# Reading a minibinder's interface with a Rap1a domain protein

A single tryptophan stands among the tyrosines and acidic side chains of a mostly helical site on our target, a Rap1a immunity protein domain-containing protein from Alphaproteobacteria. Facing it is a 79-residue minibinder, which touches the site mainly through its first and third helices. All structures and binding effects here come from computed models of the complex, not from measurements.

Target: MILAGGMIVSSTGAAQALTADDVLNNMTTDQRYSYIAGVVGGLAYSRYLREQPDQAGMSCIYDWYHDAETDSWPQIATWFARHPDRQVEPLLYVLIKRECGE

Starting binder: NPGESPEEEFQRLRVEHLRRILRKLLAASPLSTPEVLAKLESPENVAEGTRAFARMRMEGKTLQELADILAIFLKRMPQ

A model of the two together, with the target as the first chain:
Amino acid sequence: MILAGGMIVSSTGAAQALTADDVLNNMTTDQRYSYIAGVVGGLAYSRYLREQPDQAGMSCIYDWYHDAETDSWPQIATWFARHPDRQVEPLLYVLIKRECGE
Amino acid sequence: NPGESPEEEFQRLRVEHLRRILRKLLAASPLSTPEVLAKLESPENVAEGTRAFARMRMEGKTLQELADILAIFLKRMPQ
Repeated sequence: MILAGGMIVSSTGAAQALTADDVLNNMTTDQRYSYIAGVVGGLAYSRYLREQPDQAGMSCIYDWYHDAETDSWPQIATWFARHPDRQVEPLLYVLIKRECGE
Repeated sequence: NPGESPEEEFQRLRVEHLRRILRKLLAASPLSTPEVLAKLESPENVAEGTRAFARMRMEGKTLQELADILAIFLKRMPQ
């Protein structure tokens, strides 16, 4: 199975599900960045489409994830460590909802 | 912008956001010359700079280290 342009250990019978633990502990830094950036980008695009012509929600998501002053990586790492068996997409959604609303 | 599909508009806005973020980071570095900043006009350089910056953040570098290393990285990129 290949995720976000990297190679992740194949698993039996449930190859598509990635957990927070997989992202924190079973990826290289490049794989981790690409996977999380892909999820955040998809959420930002979905938000942009839903709220046109209002761009504030999309902008909030990008600023939260990418701006050094927000420093989102420690937030993500702490949250994922608390929920190692949960899927990455719902966990990121919760953080984005808390920061940028729905 | 007239004539853009929603997808084209999103890609332009994404690049504009990331460029602004990288410029803000580079403002912390005395190495961010006009030559370095001009590299950010290229969307490809914005993407590569964003990727490099995110990797360094995940590796625990300080803000000053991020800004200095990013400036050096961009200087070597094509226009």

Each mutant is built on the incumbent, the best design so far, and compared with it. All mutations are in the binder.

## Leu18Phe + Arg57Ala

What happens if Leu18Phe enlarges one side chain while Arg57Ala trims another? Predicted binding is far weaker, and no reliable pose emerges. In the incumbent, Leu18 rests on target His66, and Arg57 hydrogen-bonds to the backbone of target Tyr65 and His66. Crowding or lost hydrogen bonds could be responsible, but we cannot separate them.

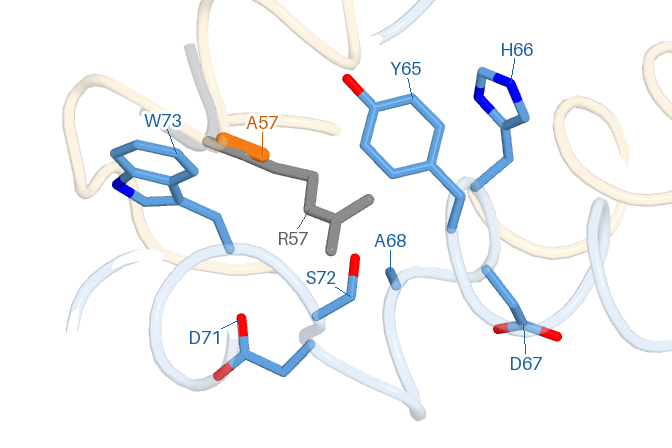
Arg57Ala near target Tyr65 and His66, with the old side chain gray, the new one orange and target residues blue. In every panel, a dashed line is a polar contact in that particular model; the text follows the consensus of the predictions, so the two can differ.

## Lys24His + Met58Phe

How do two new rings, Lys24His + Met58Phe, fare? Predicted binding is much weaker, again without a trustworthy pose. Binder Lys24 ordinarily forms salt bridges with target Asp67 and Glu69, while binder Met58 lies against target Thr29, Arg32, Tyr33 and Trp73. Histidine is mostly uncharged and phenylalanine is less pliable than methionine, so either might fit poorly.

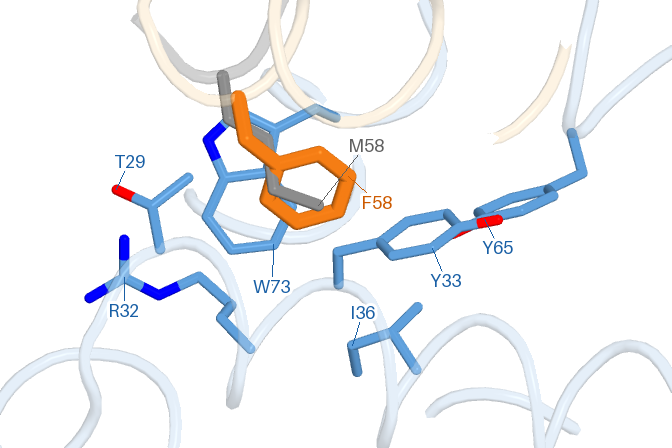
Met58Phe beside target Thr29, Arg32, Tyr33 and Trp73.

## Arg51Lys

Does Arg51Lys, in helix 3, make a difference? Predicted binding is about the same. Both long, positive side chains lean on target Tyr33, which apparently accepts either. Arginine stays.

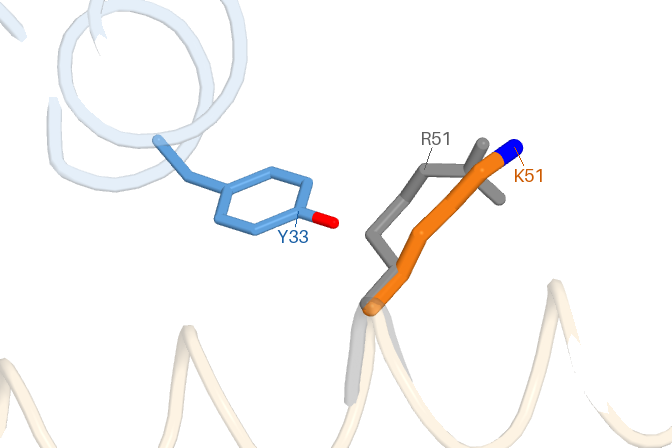
Arg51Lys next to target Tyr33.

## Glu7Gln

What about removing a charge from helix 1 with Glu7Gln? Predicted binding hardly moves. Either residue only grazes target Tyr45, so little seems to be at stake, and glutamate remains.

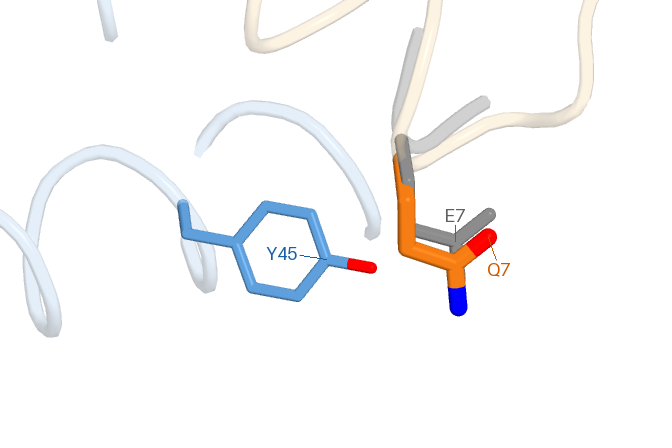
Glu7Gln next to target Tyr45.

## His17Tyr + Arg57Asn

Where does His17Tyr + Arg57Asn take us? To far weaker predicted binding. Tyrosine touches target Met58 and Ser59 but lacks histidine's hydrogen bond to Ser59. Asparagine loses arginine's bonds to the target backbone and merely brushes target Asp71 and Trp73. Either loss could outweigh a new contact between binder Lys24 and target Asp67.

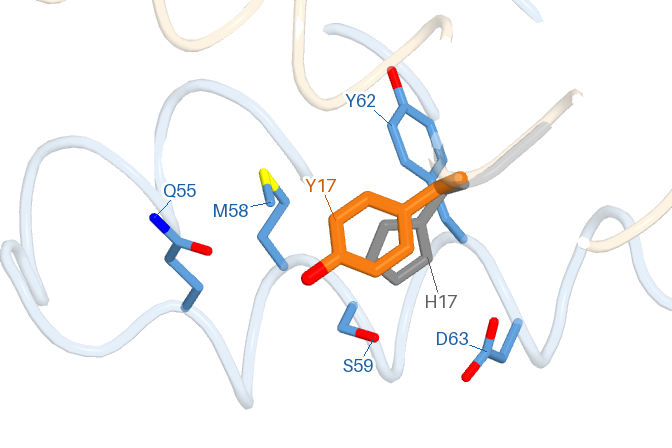
His17Tyr beside target Met58 and Ser59.

## Arg57Met

And if position 57 changes alone, through Arg57Met? Predicted binding is weaker. Methionine settles against target Ala68, but its side chain cannot donate hydrogen bonds to the backbone of target Tyr65 and His66. This suggests that arginine's polar tip matters.

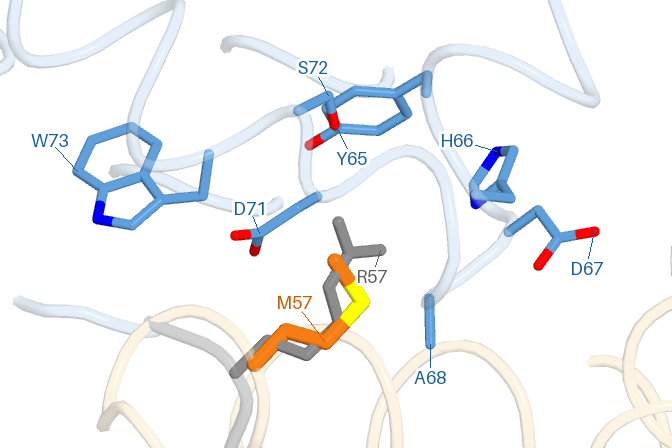
Arg57Met near target Tyr65, His66 and Ala68.

## Arg20Tyr

What follows from Arg20Tyr in helix 1? Predicted binding weakens sharply. Arginine forms a salt bridge with target Asp63, whereas tyrosine finds no lasting contact. Leaving that carboxylate without its positive partner is the likely cost.

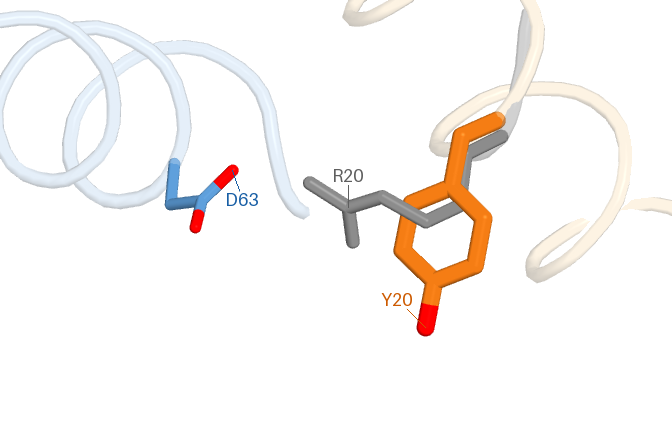
Arg20Tyr near target Asp63.

## Arg55His

How does helix 3 take Arg55His? Predicted binding is essentially unchanged, so the starting design remains the incumbent. Contact with target Thr29 persists, and the salt bridge to target Asp30 becomes a hydrogen bond, which seems to serve equally well.

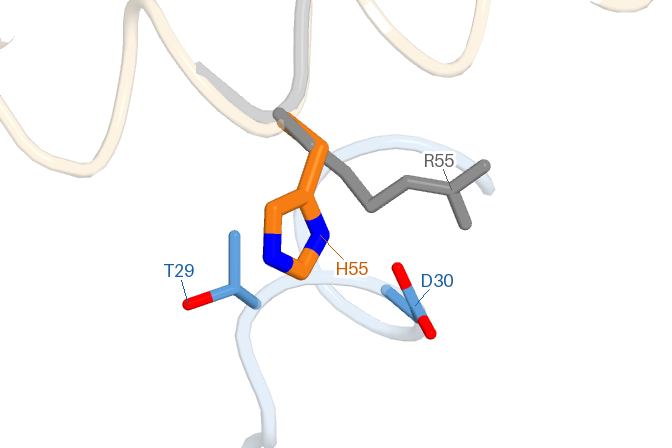
Arg55His beside target Thr29 and Asp30.

## His17Lys

What would you expect from His17Lys in helix 1? Predicted binding is stronger, and this mutant becomes the incumbent. Lysine preserves histidine's packing and hydrogen bond with target Ser59, and adds packing and a salt bridge with target Asp63. Its reach and charge probably let it serve both partners.

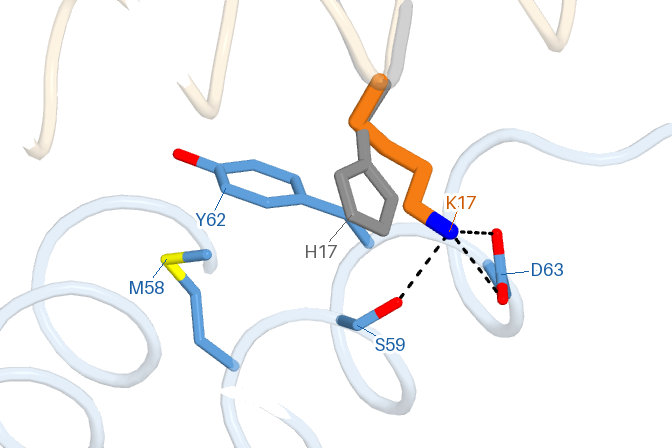
His17Lys beside target Ser59 and Asp63.

## Arg55Asn

Does a short amide, Arg55Asn, shift the balance? Predicted binding stays level, and the mutation is not kept. Asparagine still touches target Thr29 and trades the salt bridge with target Asp30 for a hydrogen bond. Binder Arg51 and Arg57 gain salt bridges to target Asp30 and Asp71, respectively, without evident net benefit.

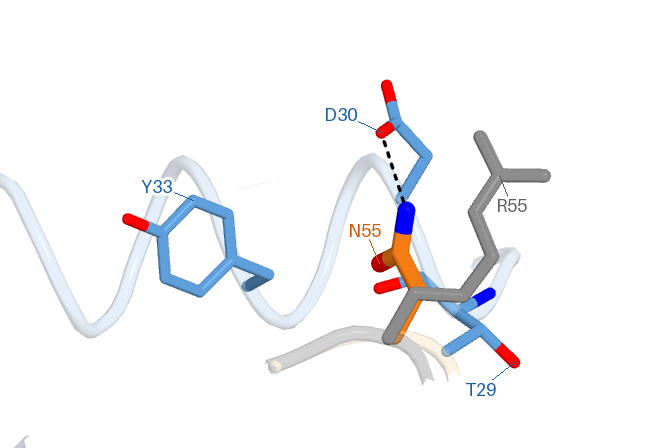
Arg55Asn near target Thr29, Asp30 and Tyr33.

## Arg55Val

Suppose the same position turns nonpolar, with Arg55Val? Predicted binding strengthens, and Val55 joins Lys17 in the incumbent. Valine gives up the salt bridge and packs against target Thr29 and Asp30. Elsewhere, binder Ile21 meets target Asp67, binder Thr50 meets target His66, and binder Arg51 pairs with target Asp30. That pairing also appears with asparagine, so the added packing is the likelier explanation.

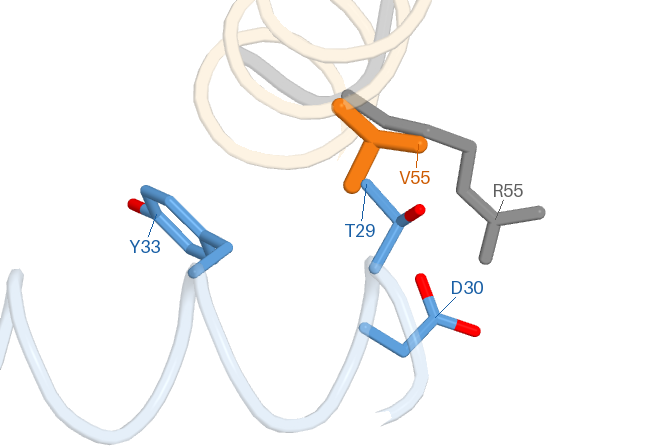
Arg55Val near target Thr29, Asp30 and Tyr33.

## Met58Ile

What comes of exchanging hydrophobic shapes in helix 3 with Met58Ile? The result is weaker predicted binding. Isoleucine retains target Thr29, Tyr33 and Trp73 but loses Arg32, perhaps because a shorter, branched side chain cannot span the whole patch.

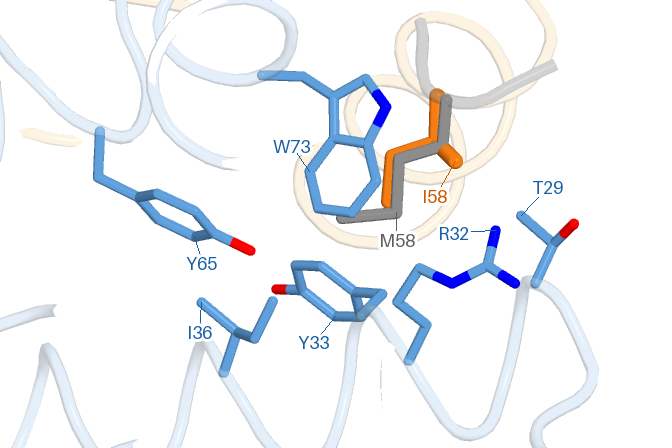
Met58Ile beside target Thr29, Arg32, Tyr33 and Trp73.

## Lys17Gly

How does the interface respond to Lys17Gly? Predicted binding becomes far weaker. Lysine's contacts with target Ser59 and Asp63 vanish, and glycine may also loosen the helix. Although binder Leu13 gains contact with target Tyr48, binder Pro6 loses its backbone hydrogen bond to that tyrosine, and binder Leu63 leaves target Ala68.

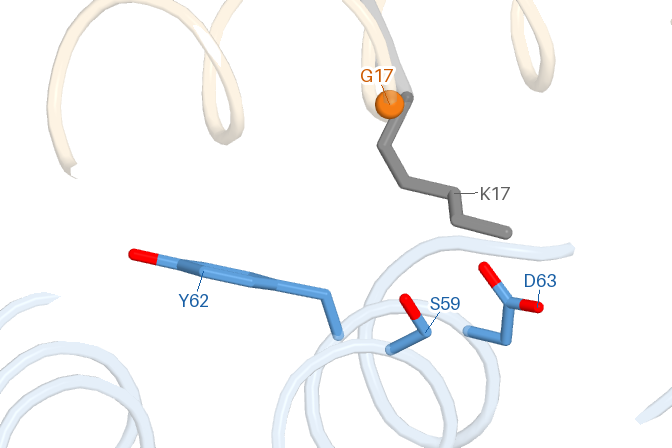
Lys17Gly near target Ser59, Tyr62 and Asp63.

## Phe10Val

What does Phe10Val do in helix 1? It weakens predicted binding greatly. The phenylalanine ring touches target Ala44, Tyr45, Tyr48, Met58 and Tyr62, whereas valine reaches only Tyr45 and Tyr48, presumably leaving a hydrophobic pocket underfilled. Binder Pro6 also loses its hydrogen bond.

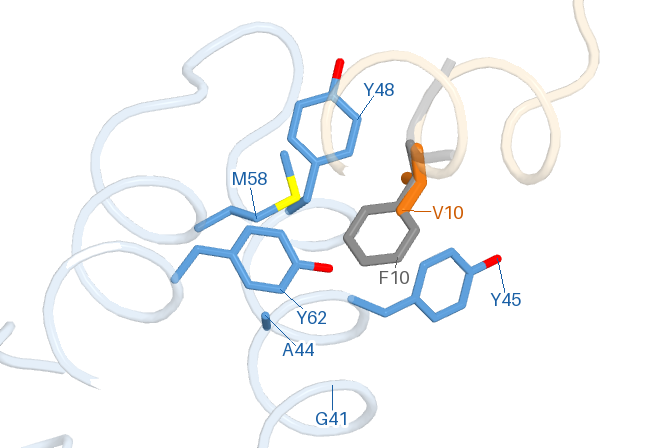
Phe10Val among target Ala44, Tyr45, Tyr48, Met58 and Tyr62.

## Arg14Ala + Leu66Ile

What of Arg14Ala in helix 1 together with Leu66Ile in helix 4? Predicted binding is stronger, and both mutations enter the incumbent. Alanine touches target Tyr62 just as arginine does, while neither residue at binder position 66 steadily contacts the target. Binder Lys17 and Leu18 now also reach Tyr62, and binder Glu7 settles against target Tyr45. Removing bulk may let helix 1 sit closer, but neither mutation can be credited alone.

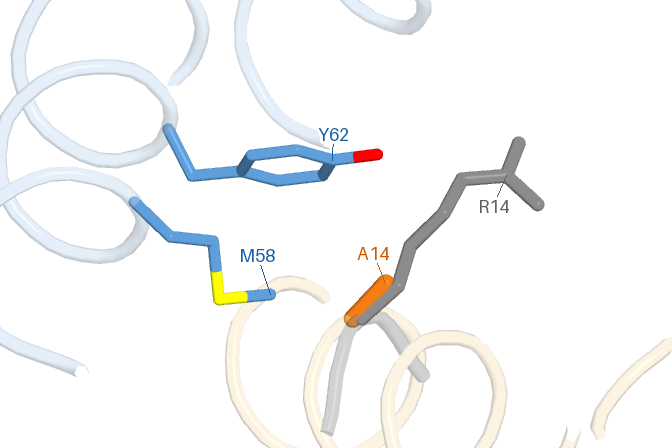
Arg14Ala beside target Met58 and Tyr62.

## Phe10Thr

How does a small polar residue fare, with Phe10Thr? Predicted binding is weaker. Threonine keeps target Tyr45, Tyr48 and Met58 but misses Ala44 and Tyr62, and binder Pro6 again loses its hydrogen bond. Like valine, threonine seems too small to replace the ring.

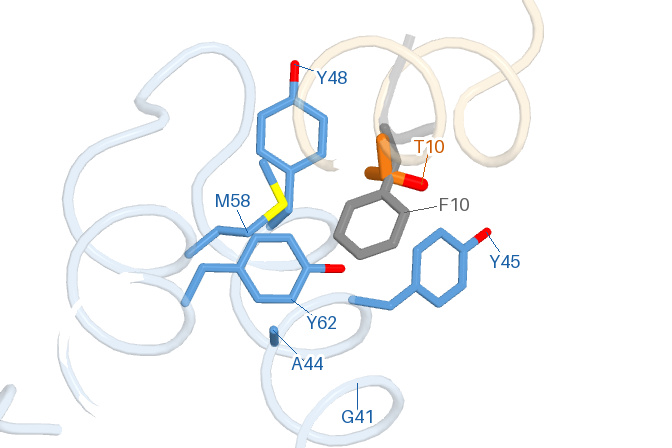
Phe10Thr among target Ala44, Tyr45, Tyr48, Met58 and Tyr62.

## What this target wants

The best design carries Arg14Ala + His17Lys + Arg55Val + Leu66Ile. Its predicted binding is far stronger than the starting binder's, and its interface is modelled with confidence.

Best binder: NPGESPEEEFQRLAVEKLRRILRKLLAASPLSTPEVLAKLESPENVAEGTRAFAVMRMEGKTLQEIADILAIFLKRMPQ

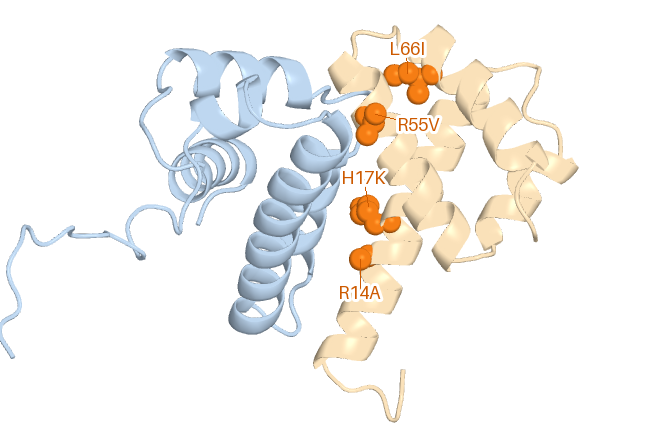
The final complex, with the target pale blue, the binder pale orange and side chains that differ from the start as orange spheres.

On binder helix 1, the predictions favor a large aromatic residue at position 10 to fill the target's tyrosine-lined pocket, and lysine at 17 to engage target Ser59 and Asp63. Alanine is favored at 14, at least alongside Ile66. Arginine is preferred to tyrosine at 20 in the starting design, although its salt bridge is absent from the final model. Lys24 complements target Asp67 and Glu69, but is never tested alone.

On helix 3, they favor compact, nonpolar valine at 55 and flexible methionine at 58, against target Trp73. Position 57 suits arginine, which bonds to the target backbone initially and pairs with target Asp71 in the final model. Position 51, like position 7 on helix 1, tolerates a conservative swap.

For strong predicted binding, avoid shrinking binder Phe10, placing glycine at 17, branching the side chain at 58, or removing the positive charges that face the target's acidic stretch from Asp63 to Asp71.